Engineer: A leucine on a target helix stands out at this site, with the nanobody's loops and framework gathered around it. The target is an Asp23/Gls24 family envelope stress response protein from Bacillaceae.

Target sequence: MKKSGKIMPKQNREVCRAVCAIVHANINENVFFQQSGVKTRISRLRRNAFADNGVIVELDQGYVKIKVYVDTIVGEYSILLNATELQKNLEEDIVLLTSFLPKEIDVIITGINVKKTQ

Starting nanobody: QVQLQESGGGLVQAGGSLRLSCAASGNISSSNPAGWYRQAPGKEREFVAGIAKTFTNYADSVKGRFTISRDNAKNTVYLQMNSLKPEDTAVYYCAARDYETGVTYWGQGTQVTVSS

The predicted pose of the binder on its target:
Amino acid sequence: MKKSGKIMPKQNREVCRAVCAIVHANINENVFFQQSGVKTRISRLRRNAFADNGVIVELDQGYVKIKVYVDTIVGEYSILLNATELQKNLEEDIVLLTSFLPKEIDVIITGINVKKTQ
Amino acid sequence: QVQLQESGGGLVQAGGSLRLSCAASGNISSSNPAGWYRQAPGKEREFVAGIAKTFTNYADSVKGRFTISRDNAKNTVYLQMNSLKPEDTAVYYCAARDYETGVTYWGQGTQVTVSS
């Protein structure tokens, strides 16, 4: 979709909302991570980014870039391996549920919690 | 191992309606994403609609006319197609993700033909 002006086109905003929903669903089903509450740091977003509850989405000519901010849950497991698996699941879901290709997915750890909250 | 079977395709007049069904054999959780795609003769396969646990998404060309839904008890995904146009003529495929295996499964397709 070609950008037409000073704000993100409606069609691109809808894709960004779908991408955010995909990310939130994957975090909610993941036992190793939970959503971060660090909104203040996210408020410094570039104008061309869409943000929703710790997820930042940028669209570029059929590609999508994602930053997702999570807290890790204390336990005996590899944070790196589990973050990689989250990235893989996100990539496959984005390809299945949208026409966009994931170019970059950054999983950013902002904290550690003892127990996952609902 | 999962098999997807589409049904409900056929010939319909422009302005009419059809309901496609995609029944899954095997264990696919209701939280796994599923979708509908279509391929017209001589064209690339294109996304039509997707359904996940918390949202639905539609291609712009079908928004407002098509509705994707899911019956978890029957392990079946539906595509209600209203206000059909000749340009909706295509083979319609369903697909579903299986998070346990990491595999995306595809059905064999069902033909939808919309006459003017």

Analyst: That is target Leu97. Every structure and binding effect here is computed, not measured. Numbering is sequential along each chain, with no antibody scheme, and residues are the binder's unless I assign them to the target.

Pro33, Phe47 and Phe55 rest against that leucine, and Asn57 hydrogen-bonds to its backbone. Lys53 pairs with target Glu29, Arg97 with target Glu92 and Asp93, and Tyr99 hydrogen-bonds to that same aspartate.

Engineer: How does a candidate with K53S, T54S, Y99R and T101L stack up against the start?

Analyst: Roughly level in predicted binding, so the start remains the working design. Ser53 in CDR2 gives up the salt bridge to target Glu29, while Arg99 in CDR3 forms one with target Asp93, possibly compensating. Ser54 and Leu101 make no lasting contact.

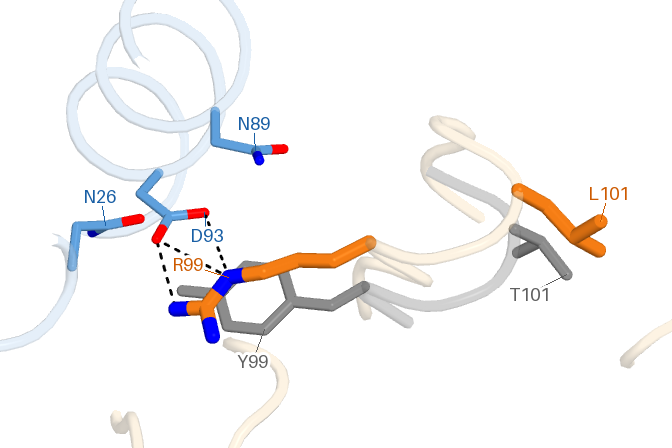
Y99R and T101L near target Asn26, Asn89 and Asp93, with old side chains gray, new ones orange and target residues blue. The close-ups each come from a single predicted structure, whose polar contacts are dashed; only those that persist from model to model count as bonds in the text.

Engineer: Would P33Q, F55I, R97S and G102L be expected to raise or lower binding?

Analyst: Lower it sharply, most likely. The candidate has no reliable placement on the target. It alters Pro33 and Phe55, both against target Leu97, and removes Arg97's salt bridges, so several losses could contribute.

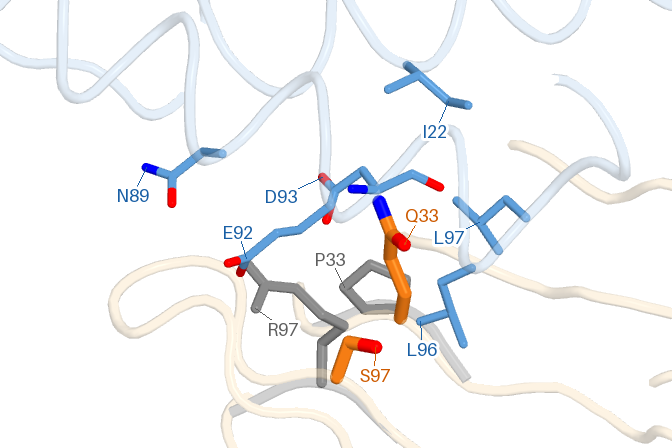
P33Q and R97S laid onto the earlier pose, near target Glu92, Asp93, Leu96 and Leu97.

Engineer: Is binding preserved, improved or reduced following A52D, T54V and Y99A?

Analyst: Reduced, the predictions say, with the new contacts uncertain. Alanine cannot keep Tyr99's hydrogen bond to target Asp93, and Asp52 puts a charge where alanine grazes target Leu97. Either may be costly.

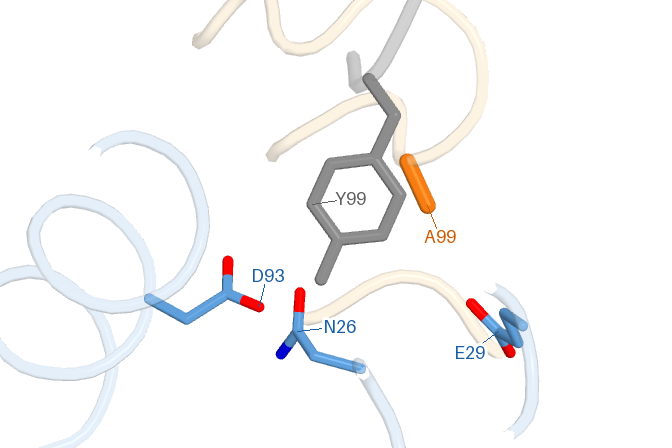
Y99A near target Asn26, Glu29 and Asp93.

Engineer: Do P33W, G50M and Y99E give the target a stronger partner?

Analyst: No, a much weaker one is predicted, with no dependable geometry. Added bulk at 33 in CDR1 and 50 in CDR2 may crowd target Leu97, and Glu99 may repel target Asp93, the tyrosine's partner.

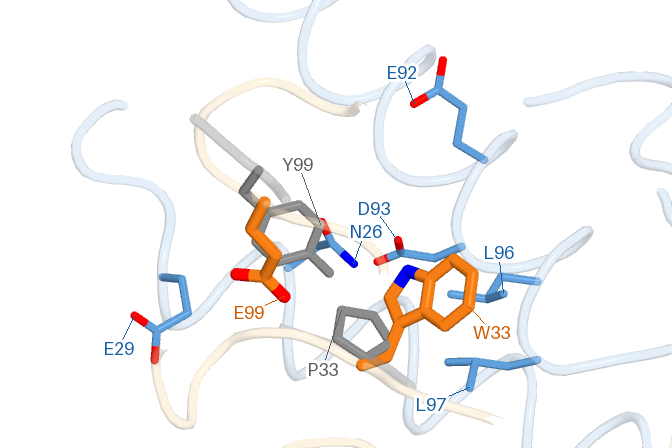
P33W and Y99E laid onto the earlier pose, near target Asp93, Leu96 and Leu97.

Engineer: How do K53G, T54Y, F55L and G102S compare with the working design?

Analyst: Far behind it in modelled binding. Lys53's salt bridge goes, as does the Phe55 ring against target Ala21, Ile22 and Leu97. Without a trustworthy structure, the effects of the replacements stay unclear.

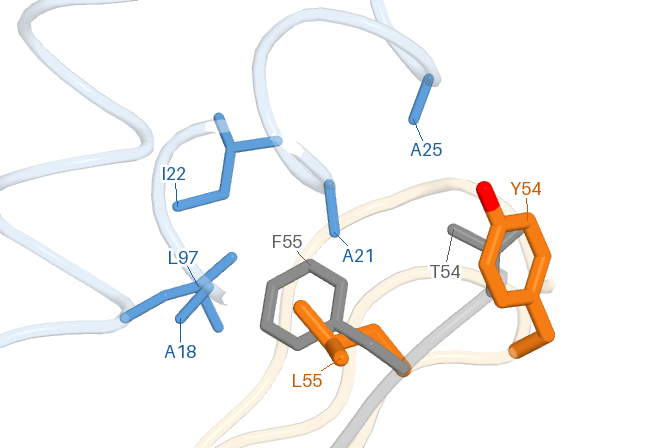
F55L and T54Y laid onto the earlier pose, near target Ala21, Ile22, Ala25 and Leu97.

Engineer: Should P33I, A34G and G102K raise or lower binding?

Analyst: Lower it, by prediction, and the placement is uncertain. Pro33 lies against target Leu96 and Leu97, with Ala34 just reaching them. Removing proline and adding glycine next door may loosen CDR1.

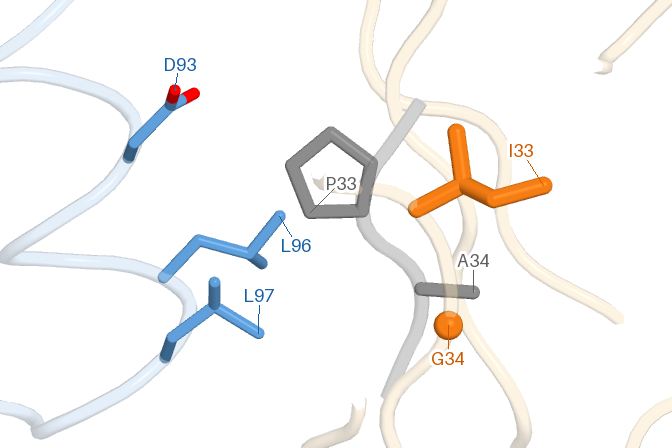
P33I and A34G near target Asp93, Leu96 and Leu97.

Engineer: Do A52L, T54S and R97Y preserve, improve or reduce binding?

Analyst: They improve predicted binding, and all three enter the working design. Leu52 fits against target Ala25 and Leu97, where alanine hardly reaches. Tyr97 in CDR3 trades arginine's salt bridges for a hydrogen bond to target Asn89, lying against it and target Glu92. Ser54 has no stable contact. Fuller packing may outweigh the lost charge pairs, but no substitution is isolated.

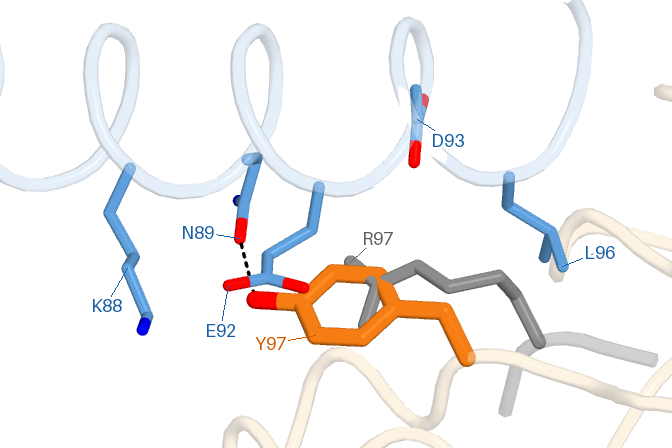
R97Y near target Asn89, Glu92, Asp93 and Leu96.

Engineer: Does adding G50L, A95L and G102E make a stronger partner?

Analyst: No, a far weaker one is expected, with no settled pose. Gly50, Ala95 and Gly102 only brush target Leu97, Leu96 and Lys88, respectively. Such light contact need not mean spare room, and larger side chains may simply not fit.

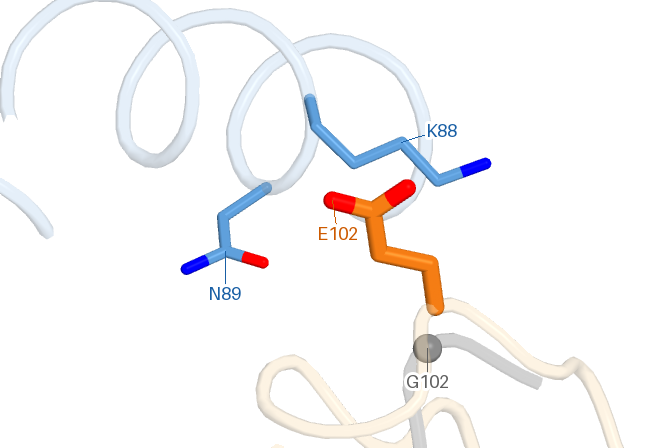
G102E laid onto the earlier pose, near target Lys88 and Asn89.

Engineer: Where does a candidate with L52A, F55K, N57K and Y97L stand?

Analyst: Far behind the working design in computed binding, and its contacts are unresolved. It surrenders the recent gains at 52 and 97 and replaces Asn57, which holds the backbone of target Leu97. Lys55 would also bring charge to the nonpolar patch around target Ile22.

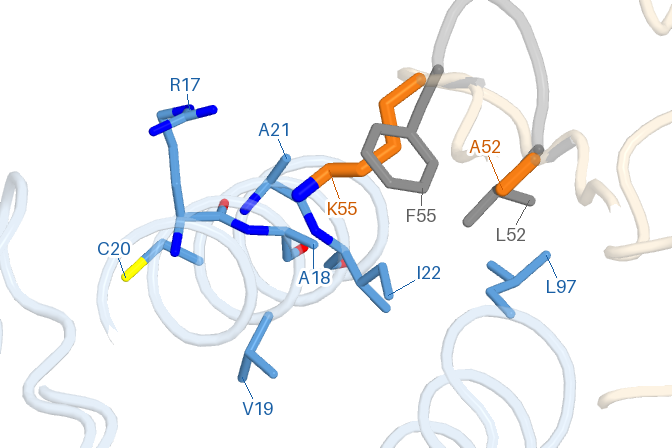
F55K and L52A laid onto the earlier pose, near target Ala18, Ala21, Ile22 and Leu97.

Engineer: Would K53N and Y99N move binding up or down?

Analyst: Steeply down, in the prediction, with no reliable pose. Lys53's bridge to target Glu29 goes, and Asn99 may be too short to replace tyrosine against target Asn89 and Asp93. The first candidate changes both positions without evident cost, perhaps because arginine at 99 still reaches the aspartate.

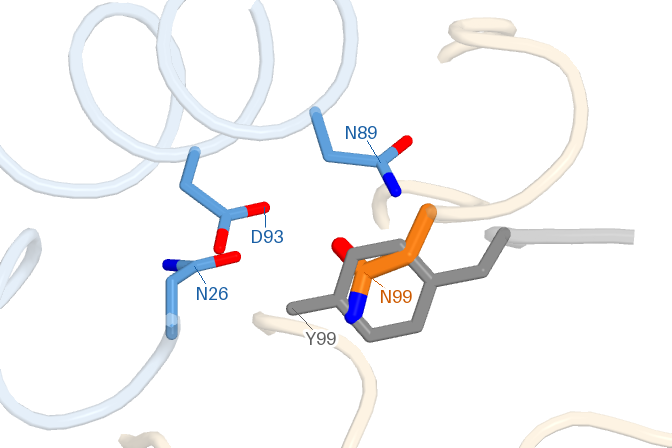
Y99N laid onto the earlier pose, near target Asn26, Asn89 and Asp93.

Engineer: Is binding preserved, improved or reduced with S30R and P33S?

Analyst: Greatly improved, as modelled, and both are carried forward. Ser33 hydrogen-bonds to target Asp93, which proline can only lean on, and still touches target Leu97. That bond plausibly outweighs the packing on target Leu96 lost by position 33 and Tyr37. Arg30, also in CDR1, has no steady partner, though its charge could suit this acidic surface.

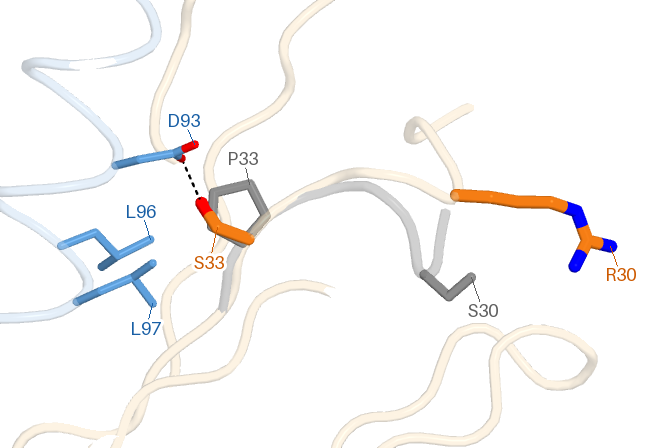
P33S and S30R near target Asp93, Leu96 and Leu97.

Engineer: Do S33G, I51L and Y99I offer the target a stronger partner?

Analyst: No, a much weaker one by prediction, and it cannot be placed with confidence. Neither Gly33 nor Ile99 has a hydroxyl to offer target Asp93, which probably matters. Ile51 only skims target Leu97, so its role is unclear.

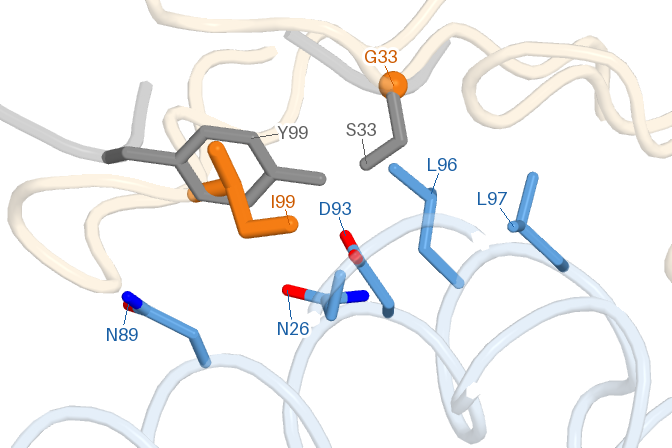
Y99I and S33G laid onto the earlier pose, near target Asn89, Asp93 and Leu97.

Engineer: How do S31I, K53A, F55V and D98S stack up?

Analyst: Ahead in predicted binding, so this becomes the working design. Val55 keeps target Ala21 and Ile22 and adds Ala25, while leaving target Ala18 and Leu97. Ala53 loses the salt bridge to target Glu29, but Asn32 now hydrogen-bonds there. Leu52 exchanges target Leu97 for Asn26 and Asp93, and Ser33 also leaves that leucine. Ile31 and Ser98 make no lasting contact. The smaller CDR2 side chains may let the loops settle differently.

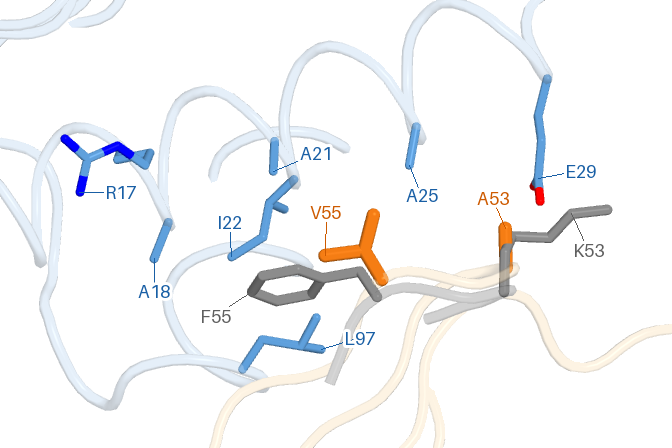
F55V and K53A near target Ala21, Ile22, Ala25 and Glu29.

Engineer: Are S33W and G50D expected to raise or lower binding?

Analyst: Lower it greatly, most likely, with no clear binding geometry. Tryptophan replaces the small serine bonded to target Asp93, and Asp50 would put a charge beside target Leu97. Crowding and charge burial are both plausible.

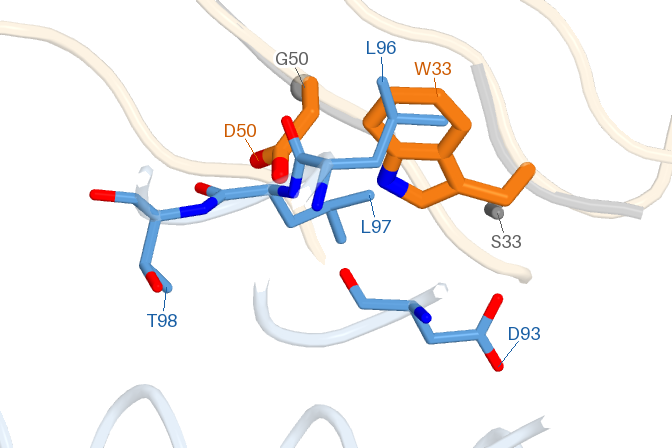
S33W and G50D laid onto the earlier pose, near target Asp93, Leu96 and Leu97.

Engineer: Following A95V and Y97S, is binding preserved, improved or reduced?

Analyst: Heavily reduced, as computed. Val95 gains packing on target Leu96, but Ser97 loses tyrosine's hold on target Asn89 and Glu92. The binder shifts, and Asn32, Leu52 and Val55 lose target Glu29, Asn26 and Ile22, respectively. That suggests Tyr97 helps position the whole interface, though Val95 could also push it away.

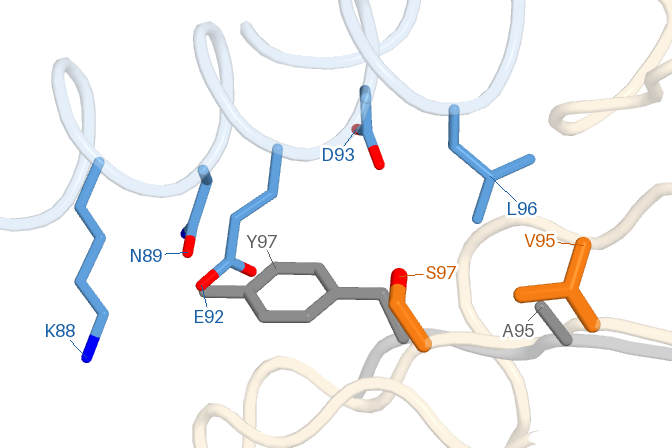
Y97S and A95V near target Asn89, Glu92, Asp93 and Leu96.

Engineer: Would G50T and T104S make a stronger partner?

Analyst: No, a far weaker one is predicted, with its placement in doubt. Thr104 in CDR3 hydrogen-bonds to target Glu92, which serine could in principle also do. Crowding of target Leu97 by Thr50 seems the likelier cause, given the other candidates that replace Gly50.

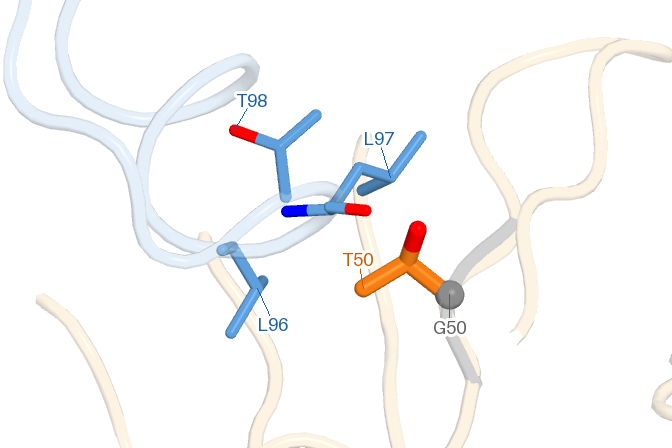
G50T laid onto the earlier pose, near target Leu96, Leu97 and Thr98.

Engineer: How does a candidate with S33R, Y99K and G102D compare?

Analyst: Far behind the working design in predicted binding, despite new salt bridges. Arg33 pairs with target Glu29 and Asp93, Lys99 with target Glu29, and Asp102 with target Lys88, previously held by the Gly102 backbone. However, the hydroxyl bonds from Ser33 and Tyr99 to target Asp93 disappear, and Leu52 and Val55 lose some of their packing partners. Charge pairs, even with new packing by Phe47, apparently cannot replace that fit.

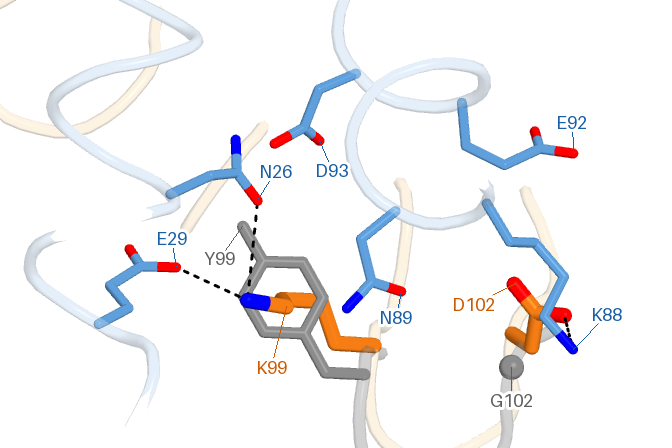
Y99K and G102D near target Asn26, Glu29, Lys88 and Asp93.

Engineer: Which design is best overall?

Analyst: The one carrying S30R, S31I, P33S, A52L, K53A, T54S, F55V, R97Y and D98S. It is predicted to bind far better than the start, with a confidently modelled interface.

Final sequence: QVQLQESGGGLVQAGGSLRLSCAASGNISRINSAGWYRQAPGKEREFVAGILASVTNYADSVKGRFTISRDNAKNTVYLQMNSLKPEDTAVYYCAAYSYETGVTYWGQGTQVTVSS

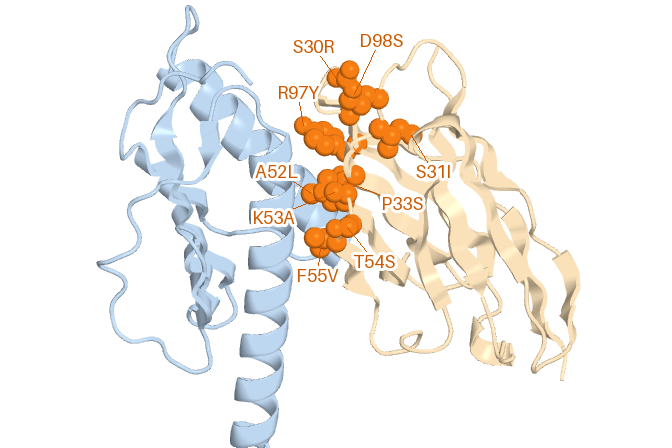
The final complex, with the target pale blue, the binder pale orange and side chains that differ from the start as orange spheres.

Engineer: What does this target want from a binder?

Analyst: Since substitutions always come in groups, each preference is an inference. The predictions favor neutral hydrogen-bonding groups against the target's polar residues: a small Ser33 and a long Tyr99 at target Asp93, Tyr97 at target Asn89, Asn32 at target Glu29 and Thr104 at target Glu92.

They also favor aliphatic packing from Leu52 and Val55 along the target helix from Ala21 to Asn26. Phe47 covers target Leu97, while Tyr37 and Asn57 hold the nearby target backbone.

They favor keeping glycine at 50 and 102, and argue against bulk at 33, short side chains at 97 or 99, charge at 52 or 55, and adding salt bridges at the expense of close fit.